# Interface edits in a nanobody designed against a Pseudomonas DUF6957 family protein

Target, a DUF6957 family protein from Pseudomonas: MAAKTFPGKAFCVVKQWILIDLTVTPVEREKLTSLGLLPMTLFAHEIVLDSKGRFQSGMWVRSNFGKSFTEDYMFETKSTVYLLWGSGLRKEASIGAAFSMKAA

Starting nanobody, numbered sequentially: QVQLVESGGGLVQAGGSLRLSCAASESISDFLNMGWFRQAPGPEREFVATINIALDLTYYRNSVKGRFTISRDNAKNTVYLQMNNMKPEDTAVYYCAAEEDSVSPGSEGYYYWGQGTQVTVSS

Here is the predicted structure of the unmutated complex.
Amino acid sequence: MAAKTFPGKAFCVVKQWILIDLTVTPVEREKLTSLGLLPMTLFAHEIVLDSKGRFQSGMWVRSNFGKSFTEDYMFETKSTVYLLWGSGLRKEASIGAAFSMKAA
Amino acid sequence: QVQLVESGGGLVQAGGSLRLSCAASESISDFLNMGWFRQAPGPEREFVATINIALDLTYYRNSVKGRFTISRDNAKNTVYLQMNNMKPEDTAVYYCAAEEDSVSPGSEGYYYWGQGTQVTVSS
């Protein structure tokens, strides 16, 4: 259970998820590593449950950079452990595309 | 609840410079992105600039590239917008915005806006 591995941290069960491997430069990768981060992020079409009540079930969610990805289903960010339920996709994207850094 | 407070707006002549500040009530190190938007008279708020907090990657609206610079000071929990060679079309209310670690519609506490600061560029 995520609570044992990440005590006190929020967890968020998600479906229809997409793990995104971010296309980064060697300099960007080194910076992420120095911060304890991975060049990965998560988008999920459906939140099943958020342990802290921060997110409404049924809505989508997009994460920050990941810190770890373990057991093929636990995607950890600074604030949250995302529990990847069911099947999903794994894709590559640029940082700009993945984080929607264009006009709102 | 995070609060963002803009300052530094005012009246400037065309060709002049202003520096906007956005002070956050909490540490900005946990945000995904922070940035600036602006709204002239009219319904739509337009993107100006954003900075990715982890990587210091910056993105700009094309019309401000080379004239505006976004930066941050983590120790002061502040993001800046340095606006140089200003033009009358830059006249707007400028809003600071922040995206938290995770973004979801219906989690209004995870997408924050400041009150806005007026910038007026006279010709």

All structures and binding effects are computed rather than measured.

## Ala54Pro

Ala54Pro merits a look because it improves predicted binding over the starting design. Both alanine and proline at this CDR2 position rest against target Phe65, and binder Leu32 now joins them, although binder Asp101 loses a hydrogen bond to target Asn64. Proline may stiffen the loop in a useful shape. This design becomes the incumbent.

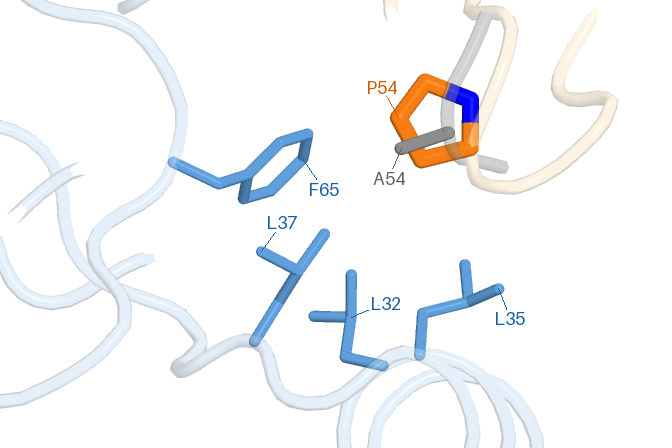
Ala54Pro with target Leu32, Leu35, Leu37 and Phe65, showing the old side chain in gray, the new in orange and the target in blue. Each close-up shows one of several predicted models, with close polar atoms joined by dashes; some don't hold up in repeat predictions, and the text doesn't count them.

## Leu32Phe/Tyr111Glu

The binder with Leu32Phe/Tyr111Glu is a much weaker predicted hit than the incumbent. In CDR1, phenylalanine meets target Asn64, Phe65 and Phe99 just as leucine does, while CDR3 position 111 has no stable contact before or after. The contacts do not explain the loss.

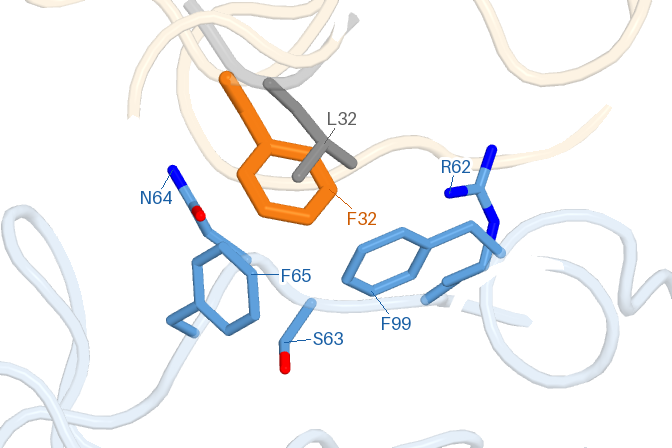
Leu32Phe with target Asn64, Phe65 and Phe99.

## Asp30Gln

With Asp30Gln in place, the binder is predicted to underperform the incumbent. The CDR1 aspartate forms a salt bridge with target Lys78, which neutral glutamine only grazes. Losing the charge pair is the likely cost.

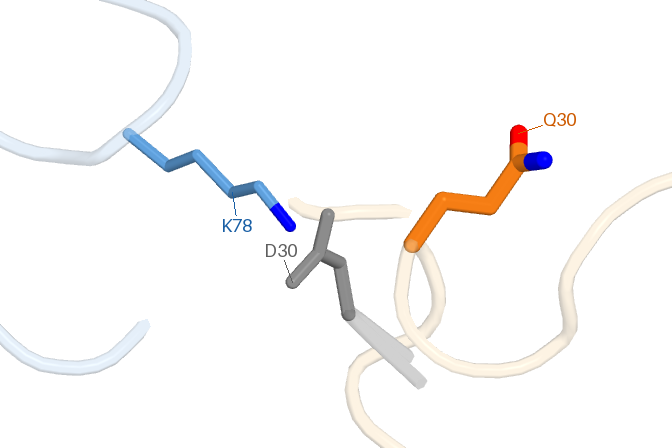
Asp30Gln with target Lys78.

## Asp30Ser/Ser104Gln

Following Asp30Ser/Ser104Gln, the nanobody is expected to bind far more weakly. In the incumbent, binder Asp30 pairs with target Lys78, and CDR3 Ser104 fits against target Phe55 and Val61 while hydrogen-bonding to the Trp60 backbone. The edited binder cannot be placed reliably, so its contacts are unknown.

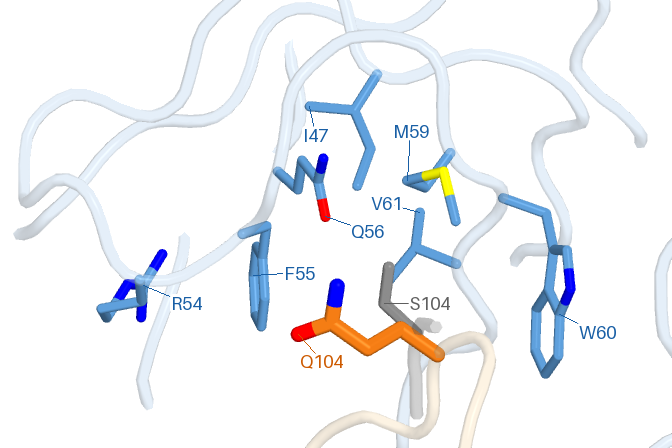
Ser104Gln with target Phe55, Trp60 and Val61.

## Gly109Tyr

Gly109Tyr is of interest because it improves modelled binding. The CDR3 glycine has no lasting contact, whereas tyrosine lies against target Arg54, and binder Ser107 gains a hydrogen bond to that arginine's backbone. An aromatic ring plausibly suits the long, positively charged side chain. The edit is carried forward.

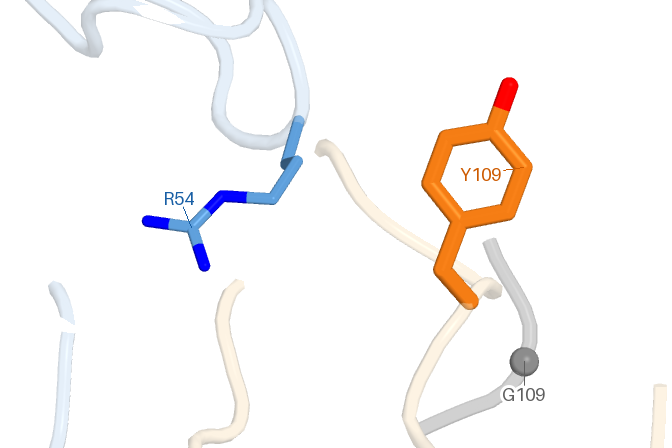
Gly109Tyr with target Arg54.

## Asp30Gly

The binder with Asp30Gly is a weaker computed hit than the incumbent. Glycine gives up the salt bridge and only brushes target Asn64 and Lys78. As with glutamine, the missing negative charge offers an explanation.

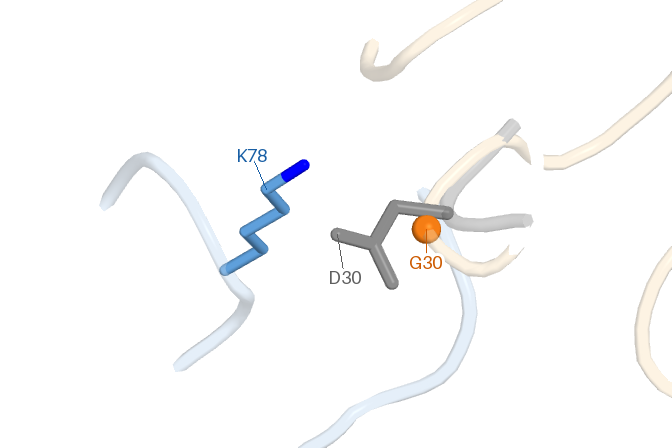
Asp30Gly with target Lys78.

## Asn52Tyr/Pro105Trp

With Asn52Tyr/Pro105Trp in place, predicted binding falls far below the incumbent's. CDR2 Asn52 originally skims target Phe65, Ile95 and Phe99, and CDR3 Pro105 sits against target Met59 and Trp60. No dependable binding arrangement emerges afterward. Either bulky replacement might fail to fit.

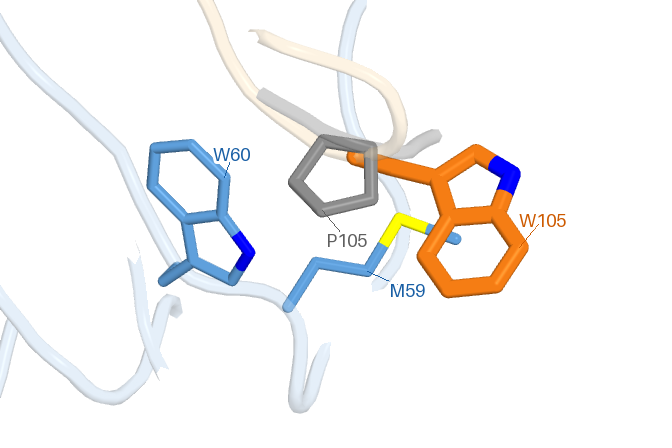
Pro105Trp with target Met59 and Trp60.

## Ser102Asn

Following Ser102Asn, modelled binding is much weaker. The CDR3 serine touches target Phe55 and hydrogen-bonds to Tyr82; asparagine keeps these and adds bonds to target Ser79 and Thr80. However, binder Asn33, Phe37 and Leu55 lose contacts with target Phe99, Met101 and Ile95, respectively. The local gains may come at the expense of the wider fit.

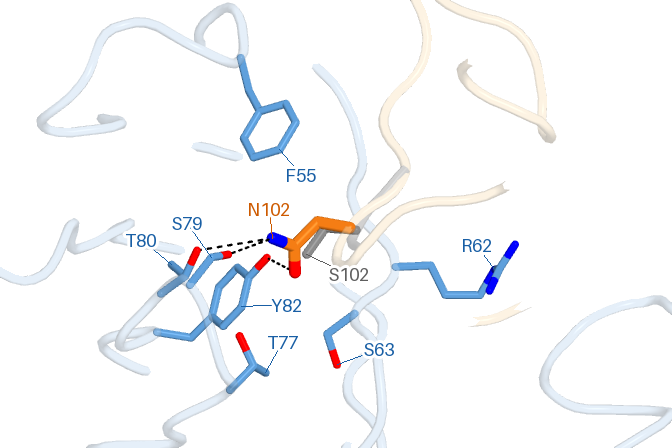
Ser102Asn with target Phe55, Ser79, Thr80 and Tyr82.

## Asp101Ser

Asp101Ser merits a look because it greatly impairs predicted binding. The CDR3 aspartate hydrogen-bonds to target Ser79, whereas serine rests against target Ser63. The binder shifts, and its Ser102 loses the bond to target Tyr82, suggesting that the aspartate helps position the loop.

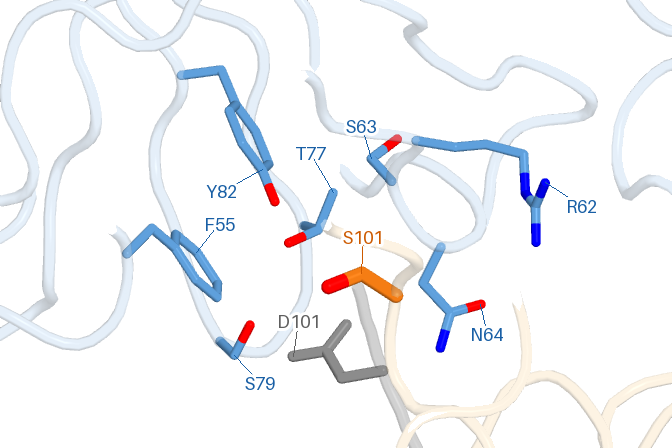
Asp101Ser with target Ser63, Ser79 and Tyr82.

## Pro105Arg/Tyr111Ala

The binder with Pro105Arg/Tyr111Ala is a far weaker predicted hit than the incumbent. Arginine retains proline's contact with target Met59 but not Trp60. Alanine loses tyrosine's light contact with target Met101, Lys102 and Ala103. Either edit could be responsible.

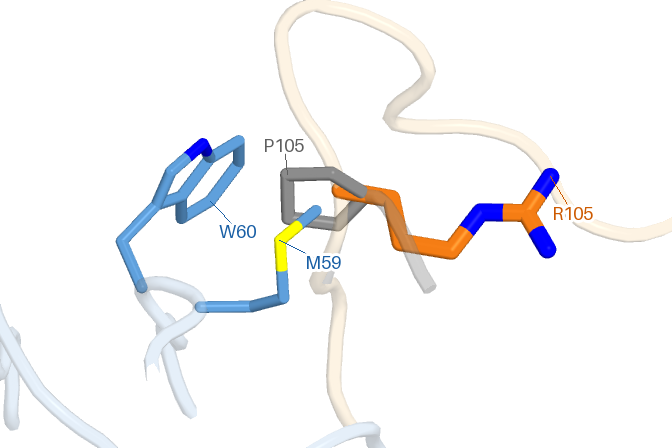
Pro105Arg with target Met59 and Trp60.

## Tyr111Gln

With Tyr111Gln in place, the binder is predicted to trail the incumbent by a wide margin. The faint contact with target Met101, Lys102 and Ala103 disappears, the binder moves, and its Asn33 loses a bond to the target Phe99 backbone. In this background, tyrosine may support the binding orientation indirectly.

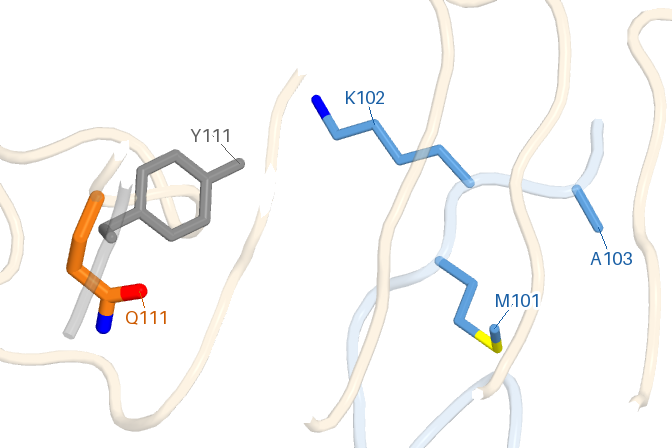
Tyr111Gln with target Met101, Lys102 and Ala103.

## Asp30Ile/Asn33Asp

Following Asp30Ile/Asn33Asp, computed binding is much weaker. Isoleucine holds target Lys78 through a backbone hydrogen bond instead of a salt bridge. CDR1 position 33 exchanges target Phe99 and Met101 for a hydrogen bond to Asn64 and a salt bridge with Lys102. The binder shifts, and its Leu32 leaves target Phe65 and Phe99, so the new polar contacts apparently do not compensate.

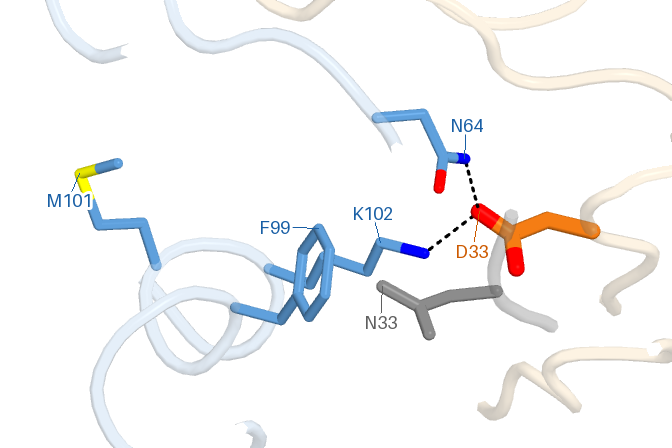
Asn33Asp with target Asn64, Phe99, Met101 and Lys102.

## Asn33Tyr/Leu57Met

Asn33Tyr/Leu57Met is of interest because it impairs modelled binding. Tyrosine lies against target Phe99 and Met101 but lacks asparagine's bond to the Phe99 backbone. In CDR2, methionine keeps target Ile95 but loses Glu28. The two effects cannot be separated.

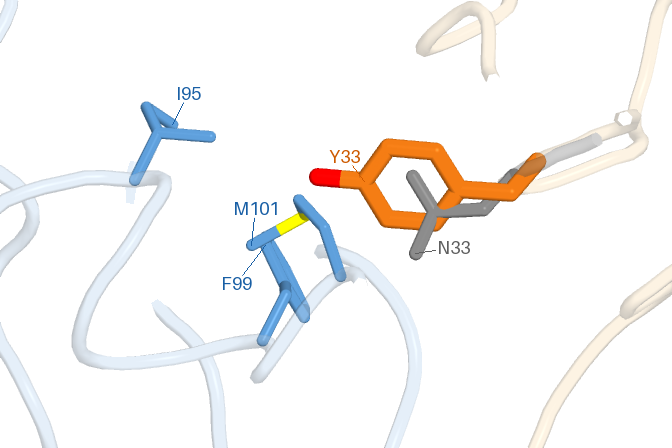
Asn33Tyr with target Ile95, Phe99 and Met101.

## Ser102Asp/Gly106Ser

The binder with Ser102Asp/Gly106Ser is a stronger predicted hit than the incumbent. Aspartate keeps serine's hydrogen bond to target Tyr82 and adds others to Thr77, Thr80 and the Asn64 backbone. These donors plausibly suit a carboxylate better than the amide of Ser102Asn. CDR3 position 106, previously without a stable contact, now grazes target Gln56 and Met59 and may also contribute. Both edits are kept.

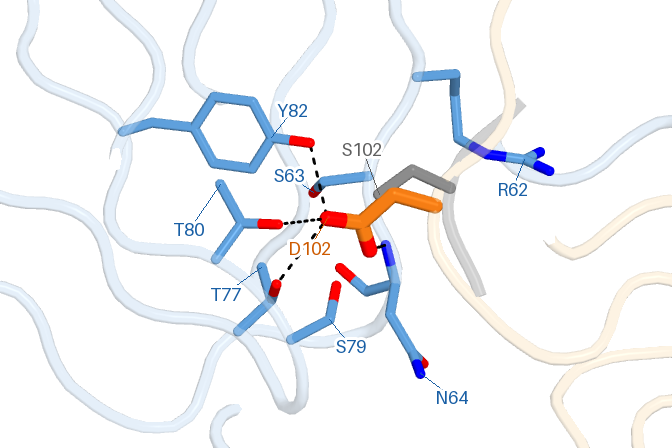
Ser102Asp with target Asn64, Thr77, Thr80 and Tyr82.

## Gly35Arg/Tyr111Thr

With Gly35Arg/Tyr111Thr in place, the binder is predicted to outperform the incumbent. The CDR1 glycine only skims target Met101, whereas arginine hydrogen-bonds to the target Phe99 backbone, despite the like charge of target Arg62 nearby. Threonine gives up tyrosine's contacts with target Met101 and Lys102, and binder Asn33 loses its own bond to Phe99. Arginine may offset these losses, but neither edit is tested alone. Both are carried forward.

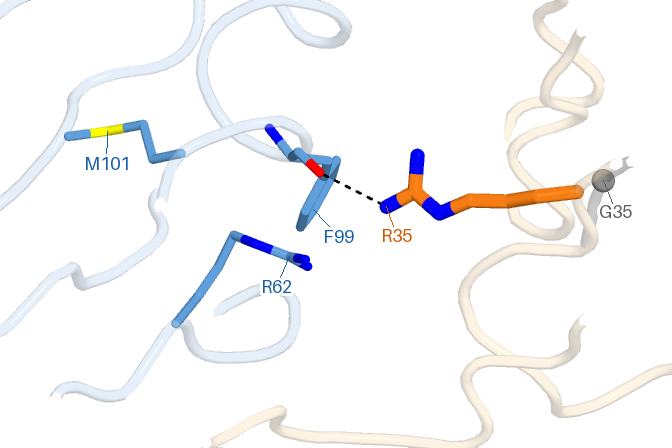
Gly35Arg with target Arg62, Phe99 and Met101.

## Leu55Met

Following Leu55Met, the nanobody is expected to bind about as strongly as before. At this CDR2 position, methionine preserves leucine's contacts with target Glu28, Lys31, Leu32 and Phe65. It loses target Ile95, which binder Tyr59 picks up, perhaps balancing the change. The incumbent keeps leucine.

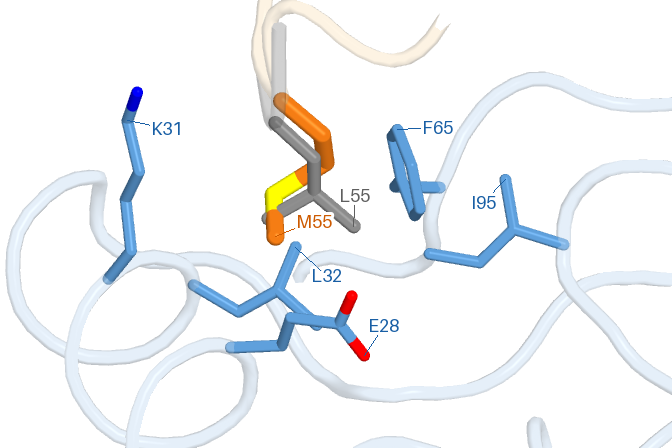
Leu55Met with target Glu28, Lys31, Leu32, Phe65 and Ile95.

## Leu32Phe/Arg35Gly

Leu32Phe/Arg35Gly merits a look because it sharply impairs predicted binding. Phenylalanine again keeps leucine's partners, while glycine removes arginine's bond to target Phe99, and the binder shifts. This fits a useful role for arginine, but Leu32Phe also features in an earlier large loss, so the cause is unresolved.

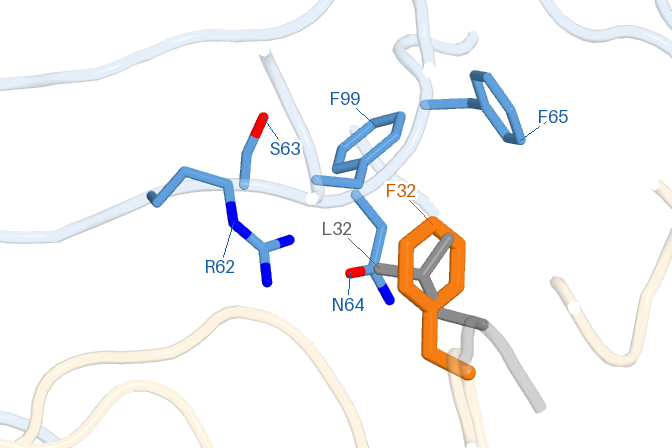
Leu32Phe with target Arg62, Asn64, Phe65 and Phe99.

## Asp101Leu/Val103Gly

The binder with Asp101Leu/Val103Gly is a much weaker computed hit than the incumbent. Leucine cannot reproduce aspartate's hydrogen bonds to target Asn64 and Ser79. Glycine keeps the backbone pairing between CDR3 and target Arg62 but loses valine's packing against Trp60 and Arg62. Both losses could matter.

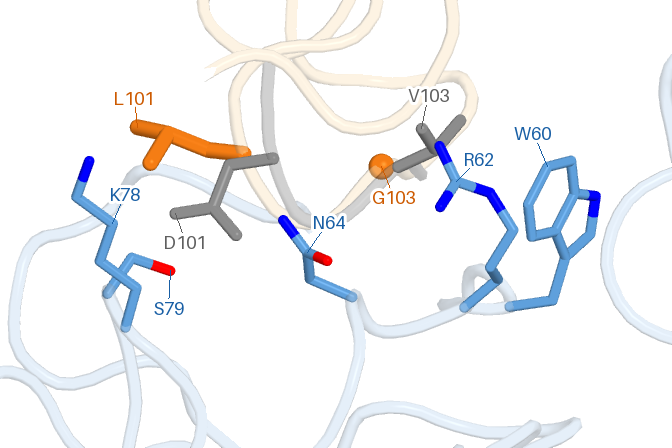
Asp101Leu/Val103Gly with target Trp60, Arg62, Asn64, Lys78 and Ser79.

## The final design and the target's preferences

The best design carries Gly35Arg/Ala54Pro/Ser102Asp/Gly106Ser/Gly109Tyr/Tyr111Thr. Its predicted binding is far better than that of the starting design, and its interface is modelled with confidence.

Final nanobody: QVQLVESGGGLVQAGGSLRLSCAASESISDFLNMRWFRQAPGPEREFVATINIPLDLTYYRNSVKGRFTISRDNAKNTVYLQMNNMKPEDTAVYYCAAEEDDVSPSSEYYTYWGQGTQVTVSS

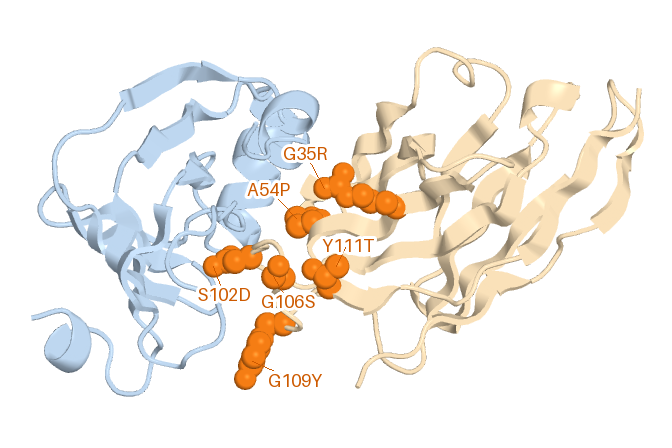
The final complex, with the target pale blue, the binder pale orange and side chains that differ from the start as orange spheres.

The predictions favor a CDR3 that combines acidic groups with close packing. Binder Asp101 and Asp102 hydrogen-bond to the polar patch of target Asn64, Thr77, Ser79, Thr80 and Tyr82, while binder Glu99 pairs with target Arg62. The binder's compact Val103, Ser104 and Pro105 follow the target from Met59 to Arg62, and an aromatic ring at binder position 109 covers target Arg54.

In the other loops, they favor nonpolar binder Leu32, Pro54 and Leu55 around target Phe65, with methionine tolerated at 55. Aspartate is preferred at binder position 30, beside target Lys78, and arginine at 35 is favored together with threonine at 111.

They disfavor removing the binder's acids at 30 or 101, asparagine at 102, and the Tyr111 replacements tried without Arg35. Larger side chains at 32, 52, 104 and 105, glycine at 103 and replacements of Asn33 also fare poorly, although that evidence comes only from paired edits. A new local hydrogen bond does not ensure better predicted binding when the rest of the interface loosens.